Nanobody variants against a Parafrankia colletiae carrier domain-containing protein

The target was a carrier domain-containing protein from Parafrankia colletiae.

Target sequence: MPSTPDGPAAGTLTEEALIQIWARVLDRPDIRAGDDFFQVGGHSLLAIRLVREIQAQLNVKISIRTLFRAPMTADLALVIDQASAER

Starting nanobody, numbered sequentially: QVQLQESGGGLVQAGGSLRLSCAASGRKFSEYIMGWYRQAPGKERELVATIDDDGYKYYADSVRGRFTIARDNAKNTVYLQMNSLNPEDTAVYYCNAVSLEAVDEDSGNYWGQGTQVTVSS

In silico complex, binder last:
């Protein structure tokens, strides 16, 4: 049984955390789910910082390549949740 | 440790095309995410397009369908084909290389000096 009976879905919590991390890294309090990191001011320098913040806050290492391929908070949250489940 | 040299900028009329090139020096070009950014006067630098080590491409919405990024690992070069140019594309265009192993902004994140693109109406 791979499922985990929890309260809120893990993806929802992860996405909420990503929105906060993005807002902090981009210095933009108006970040929403569905925003594309690179369309709202992200660039390679901030991408490096973002990956570090995700490691620090969520204890998940993702490659910078992953961010460039999944730059929306919902998509990246799914990738992070899948990586965490496979540990 | 990586030097980037852009070329191909210039003056072009609206509706025209330009092809930018960025030659990279150094080892392991194939392990970098390559990209083009641009900065117009008074504006923040913004991403235009990237191409990763496997060839996956990302484009800003403002250029999608008009610009094409490509890389040639044998020549350590990345290209930006810019078609259907309009005056809003006027900017300094910068080449960027990011190592997949970058841990901070001071190692593994490299920029060229920029090439000017000016689109006249």
């Amino acid at each position: 049984m791979p499922s985990t009976p929890d309260g809120p879905a893990a993806g929802t919590l992860t996405e909420e955390a990503l929105i906060q991390i993005w807002a902090r890294v981009l210095d933009r309090p108006d970040i929403r789910a569905g925003d594309d990191f690179f369309q709202v001011g992200g660039h390679s320098l901030l991408a490096i910082r973002l990956v570090r913040e995700i490691q620090a806050q969520l204890n998940v290492k993702i490659s910078i390549r992953t961010l460039f391929r999944a730059p929306m908070t919902a998509d990246l949250a799914l990738v992070i949740d899948q990586a965490s489940a496979e540990r | 440790q990586v030097q980037l040299q852009e070329s191909g900028g210039g003056l072009v009329q609206a509706g025209g095309s330009l092809r930018l090139s960025c030659a990279a020096s150094g080892r392991k070009f194939s392990e970098y995410i390559m990209g083009w950014y641009r900065q117009a006067p008074g504006k923040e630098r913004e991403l235009v397009a990237t191409i990763d080590d496997d060839g996956y491409k990302y484009y800003a919405d403002s250029v999608r369908g008009r610009f094409t990024i490509a890389r040639d690992n044998a020549k350590n070069t990345v290209y930006l084909q810019m078609n259907s140019l309009n005056p809003e594309d006027t900017a300094v265009y910068y080449c960027n290389a990011v190592s997949l192993e970058a841990v901070d902004e001071d190692s593994g994140n490299y920029w060229g000096q920029g090439t000017q693109v000016t689109v006249s109406s």

All structures and outcomes below were predicted by computation, and none was measured experimentally.

1. The first variant carried Y58F, S99I and D104G. In CDR2, Tyr58 had hydrogen-bonded to target Asp36 and Gln39 and packed against Asp36, Phe38 and Pro71, while Ser99 and Asp104 in CDR3 only grazed the target. Predicted affinity fell. No reliable binding mode emerged, possibly because phenylalanine lacked the hydrogen-bonding hydroxyl or glycine loosened CDR3.

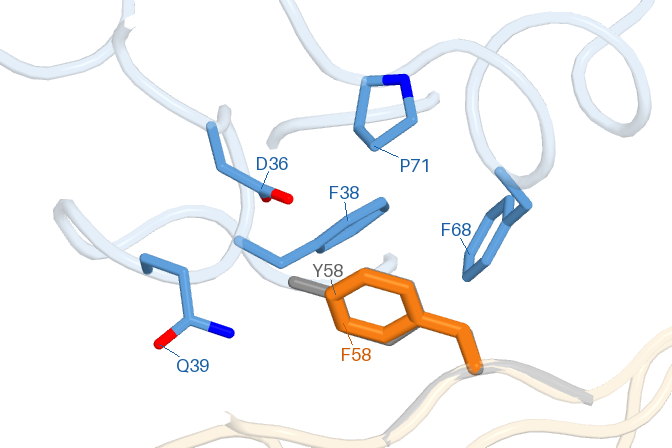
Y58F overlaid on the earlier pose near target Asp36, Phe38 and Gln39, with the old side chain gray, the new one orange and target residues blue. These views use one predicted model apiece and draw its polar contacts as dashes; the text goes by what most predictions agree on, which may be fewer bonds.

2. I33V, Y58W and L100Y came next. Ile33 in CDR1 had touched target Ile64, Arg65 and Phe68, Tyr58 the patch around Phe38, and Leu100 in CDR3 Arg65. The variant was predicted to bind more tightly and became the parent sequence. Val33 retained only Phe68. Trp58 hydrogen-bonded to target Asp36 and packed on Asp36, Phe38 and Gln39, while Tyr100 added a backbone hydrogen bond to Ile64. Tryptophan's broad ring and hydrogen-bond donor plausibly suited that partly polar patch, though no edit was isolated.

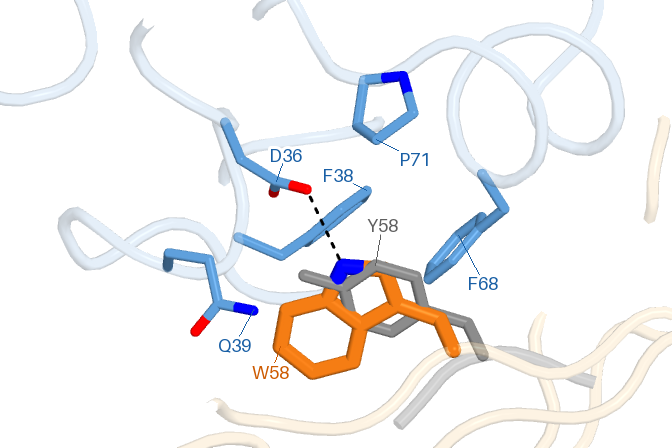
Y58W beside target Asp36, Phe38 and Gln39.

3. D52E, Y56Q and Y59R all lay in CDR2. Asp52 had formed salt bridges with target Arg65 and Arg69, Tyr56 had packed on Arg69 and bonded to its backbone, and the Tyr59 backbone had bonded to Gln39. Predicted affinity fell sharply. Glu52 kept the salt bridges, but Gln56 and Arg59 scarcely reached their partners, suggesting that the aromatic residues had helped seat the loop.

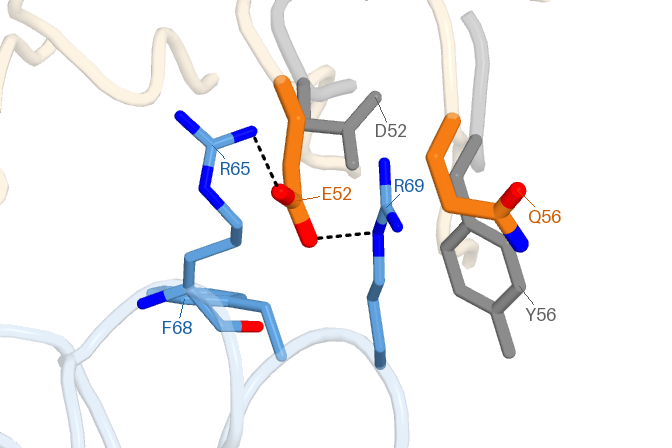
D52E and Y56Q near target Arg65, Phe68 and Arg69.

4. This variant combined Y56E, Y59V and V103P. Tyr56 and Tyr59 had engaged target Arg69 and Gln39, and Val103 in CDR3 had brushed Ile48 and Arg52. The predicted effect was negative. Val59 preserved the backbone bond, and Pro103 made no lasting contact. Glu56 packed on target Arg69 without a salt bridge or the former hydrogen bond, so charge may have been a poor substitute for a ring.

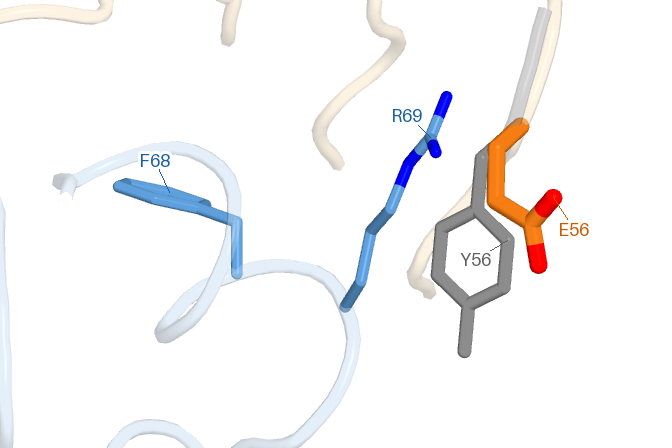
Y56E near target Phe68 and Arg69.

5. Y100L, A102Y and E105P altered CDR3, where Tyr100 had contacted target Ile64 and Arg65, Ala102 Ile48, and Glu105 Leu45. The edits were expected to reduce affinity greatly, and the complex could not be modelled with confidence. Since the starting nanobody had accommodated Leu100, crowding by Tyr102 or loop distortion by Pro105 seemed likelier causes.

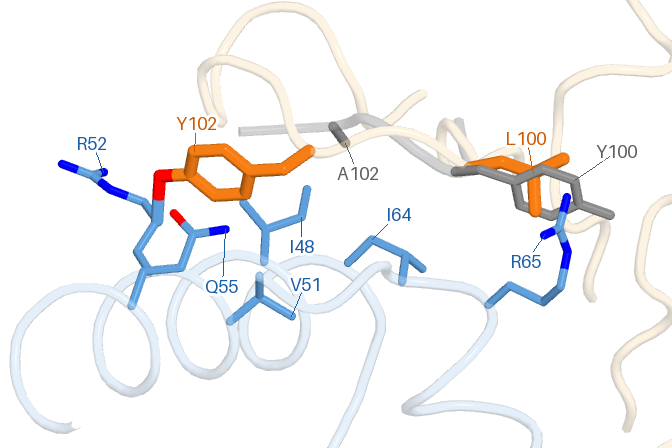
Y100L and A102Y near target Ile48, Arg52, Ile64 and Arg65.

6. T50I and Y59F replaced CDR2 residues that had touched target Phe68 and Gln39, respectively. Weaker binding was predicted. Ile50 reached target Phe38 as well as Phe68, and Phe59 kept the backbone bond. However, binder Asp52 lost its salt bridge to Arg65, and Tyr56 and Trp58 lost hydrogen bonds. The added bulk at 50 may have displaced these neighbors.

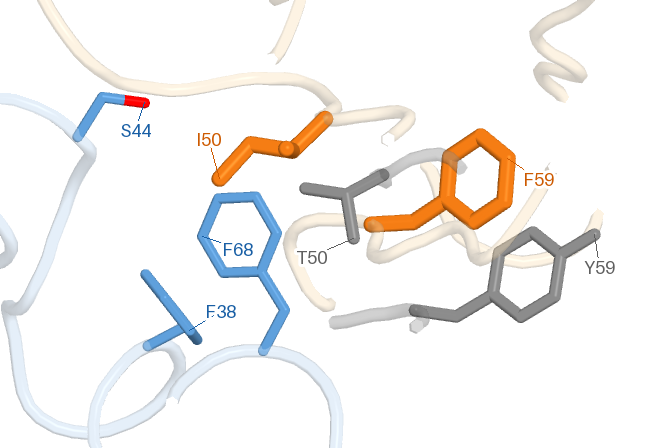
T50I and Y59F with target Phe38, Ser44 and Phe68.

7. W58F was paired with Y59Q. Trp58 had covered target Asp36, Phe38 and Gln39, and Tyr59 had bonded to Gln39. The predicted effect was strongly negative. Phe58 touched only target Phe38, Gln59 had no persistent partner, and framework Asp61 also let go of Gln39. A smaller ring without a donor probably could not hold this edge of the interface.

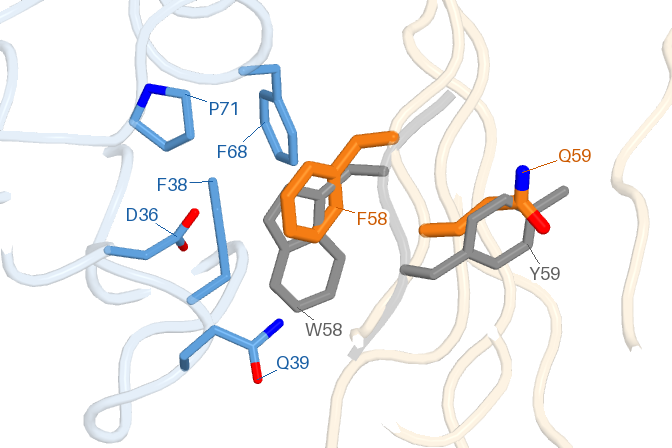
W58F and Y59Q near target Asp36, Phe38 and Gln39.

8. The edits were V33T, E101Y and V103T. Val33 had packed on target Phe68, while CDR3 residues Glu101 and Val103 had skimmed Lys61 and the Ile48/Arg52 surface, respectively. Predicted affinity dropped. Both threonines kept the old contacts, and Tyr101 found no stable partner. A hydroxyl beside target Phe68 may have been unfavorable, but the contacts gave no clear explanation.

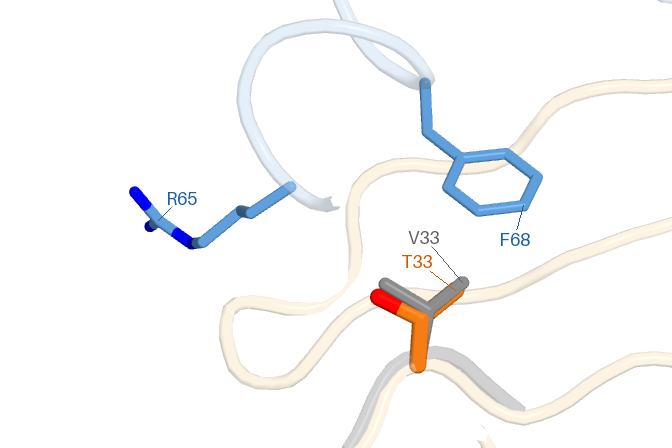
V33T near target Arg65 and Phe68.

9. V33I was tested with D54E in CDR2. Val33 had touched target Phe68, and Asp54 had paired with Arg65 and Arg69. Predicted affinity was essentially unchanged, and the parent sequence was kept. Ile33 regained target Ile64 and Arg65, and Glu54 maintained the salt bridges, although binder Asp52 lost its bridge to Arg65. Both positions appeared to tolerate an extra carbon.

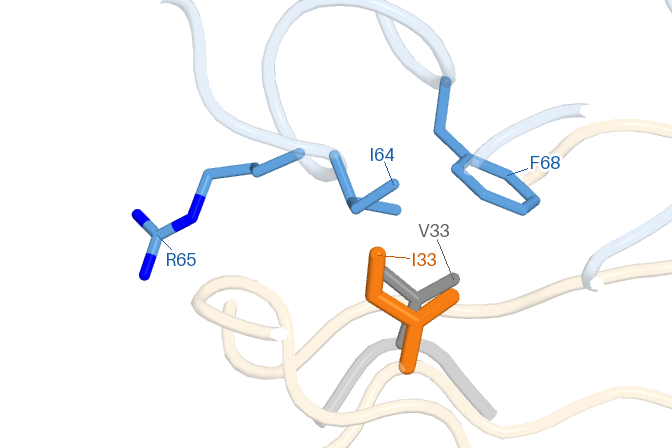
V33I beside target Ile64, Arg65 and Phe68.

10. N96R and D104S changed CDR3 residues that had made only glancing contact, Asn96 with target Ser44 and Asp104 with Ile48 and Arg52. Much weaker binding was predicted, with no dependable pose. A long, charged arginine may not have fitted near the start of the target's Ser44 helix.

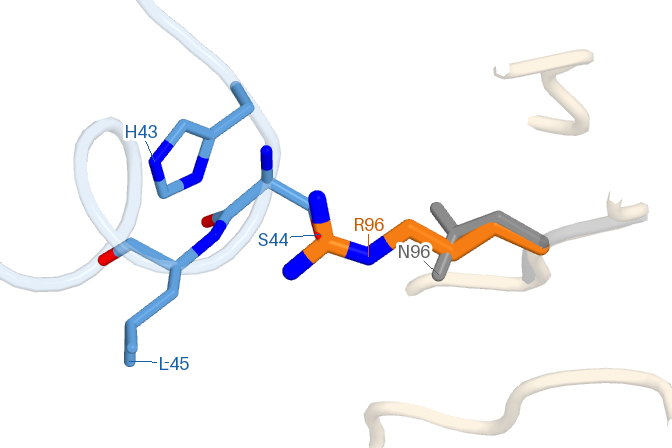
N96R overlaid on the earlier pose near target His43, Ser44 and Leu45.

11. W58H and Y59T replaced the residues that had engaged target Asp36, Phe38 and Gln39. These edits were expected to reduce affinity. His58 merely grazed target Phe38, Thr59 lost the backbone bond, and binder Asp52 and Asp54 both released Arg65. Histidine could donate a hydrogen bond but was probably too small to span the patch.

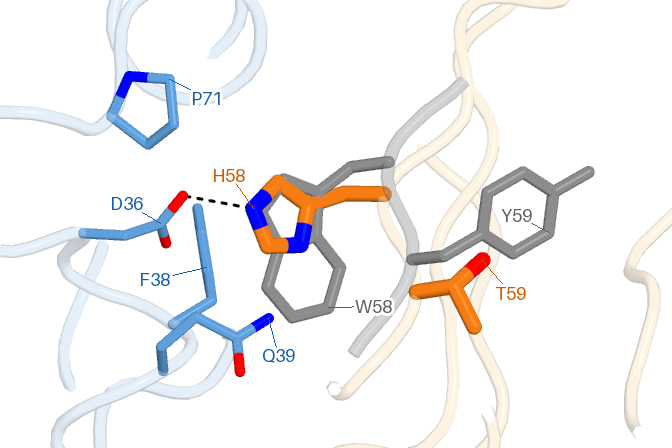
W58H and Y59T near target Asp36, Phe38, Gln39 and Pro71.

12. N96D, V98A and N109P were made in CDR3. Asn96 had brushed target Ser44, Val98 had packed on Ser44 and Ile64, and Asn109 had hydrogen-bonded to Ser44 and touched Ile48. Predicted affinity fell steeply. Asp96 gained a hydrogen bond to target Ser44, but Ala98 hardly touched the target and Pro109 traded its contacts for Leu45. Lost packing and the missing asparagine amide probably outweighed the new bond.

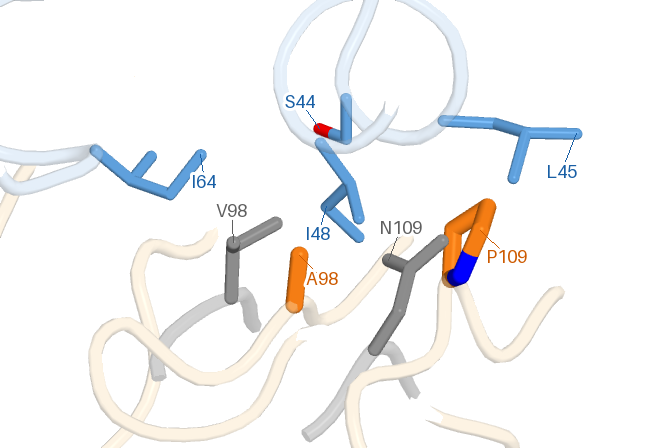
N109P and V98A near target Ser44, Leu45, Ile48 and Ile64.

13. This variant carried S99I, Y100V and D104E. Tyr100 had bonded to the target Ile64 backbone and packed on Arg65, whereas Ser99 and Asp104 had been peripheral. The predicted effect was negative. Val100 preserved those contacts, and Ile99 and Glu104 stayed peripheral. Binder Asp52 and Asp54 lost their salt bridges to Arg65, perhaps because the smaller valine let that target side chain shift.

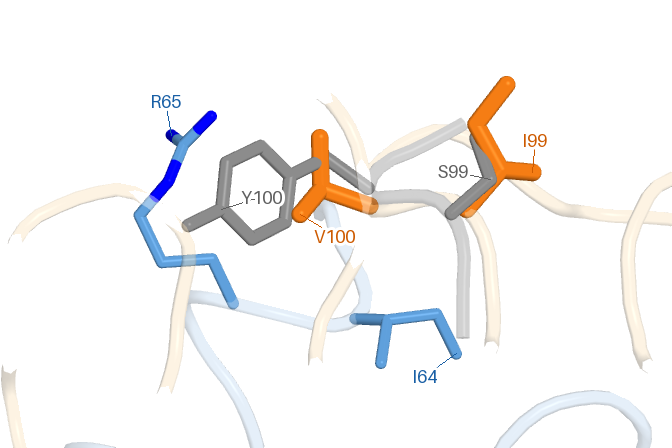
Y100V and S99I near target Ile64 and Arg65.

14. V98L was combined with V103T. Val98 had packed on target Ser44 and Ile64, and Val103 had lightly touched Ile48 and Arg52. Predicted affinity rose, making this the parent sequence. Leu98 extended its packing to target Ile48 and Phe68, while Thr103 remained marginal. Fuller occupation of the hydrophobic groove between the helices was the likely reason, consistent with the loss in the Ala98 variant, although V98L was never tested alone.

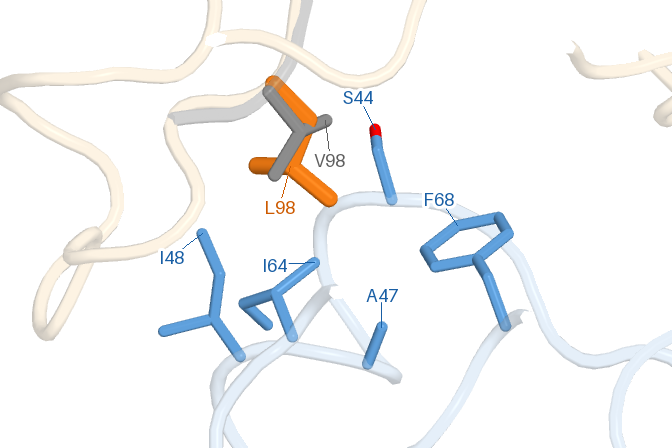
V98L among target Ser44, Ala47, Ile48, Ile64 and Phe68.

15. D54E, Y56F and Y100D followed. Asp54 had paired with target Arg65 and Arg69, Tyr56 had packed on Arg69, and Tyr100 had contacted Ile64 and Arg65. The edits were expected to enhance affinity and entered the parent sequence. Glu54 and Phe56 both held target Arg69, which binder Asp53 now also bridged. Asp100 packed on target Ser63 and Arg65, formed a salt bridge with Arg65, and hydrogen-bonded to the Ile64 and Arg65 backbone. Its carboxylate probably capped the exposed amides at the start of that helix, though the three edits were not separated.

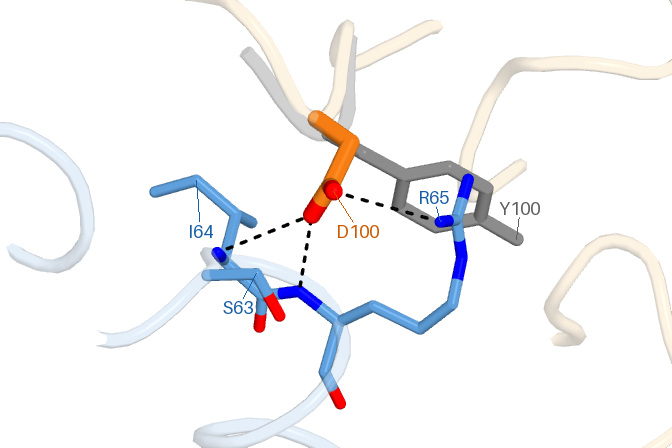
Y100D beside target Ser63, Ile64 and Arg65.

16. N96R was paired with D100E. Asn96 had grazed target Ser44, and Asp100 had engaged Ser63, Ile64 and Arg65. The variant was predicted to bind far more weakly and adopted a different pose. Arg96 made no sustained contact, and Glu100 left target Arg65 while reaching Ile48 and Arg52. Glutamate may have been too long for the cap, but Arg96 had also accompanied the large loss in variant 10.

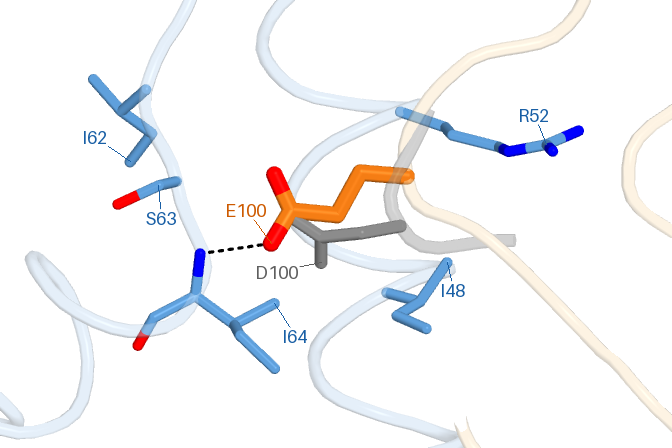
D100E near target Ile48, Arg52, Ser63 and Ile64, with the old binder overlaid on the new pose.

Variant 15 was the best overall, differing from the start by I33V, D54E, Y56F, Y58W, V98L, L100D and V103T. It was predicted to bind far more tightly than the starting nanobody, with moderate confidence in the interface.

Final sequence: QVQLQESGGGLVQAGGSLRLSCAASGRKFSEYVMGWYRQAPGKERELVATIDDEGFKWYADSVRGRFTIARDNAKNTVYLQMNSLNPEDTAVYYCNALSDEATDEDSGNYWGQGTQVTVSS

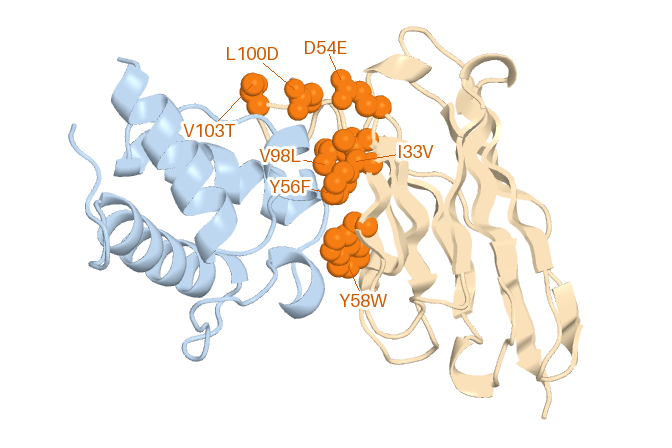
The final complex, with the target pale blue, the binder pale orange and side chains differing from the start as orange spheres.

For this target, the predictions favored a hydrophobic center flanked by acidic and aromatic residues. Binder Leu98 filled the groove lined by target Ile48, Ile64 and Phe68, supported by valine or isoleucine at 33 and Thr50. Target Arg65 and Arg69 were matched by acids at binder positions 52 to 54, an aromatic ring at 56 and a short carboxylate at 100. The patch of target Asp36, Phe38 and Gln39 favored a large, hydrogen-bonding ring at 58, with Tyr59 and Asp61 holding Gln39. Binder Tyr37 and Asn109 bonded to target Ser44, and Leu47 and Ala102 packed on Phe38 and Ile48.

The predictions disfavored variants with arginine at 96, alanine at 98, phenylalanine or histidine at 58, nonaromatic residues at 56, replacements of Tyr59, or new prolines in CDR3. Because every variant carried several edits, these preferences remained inferences.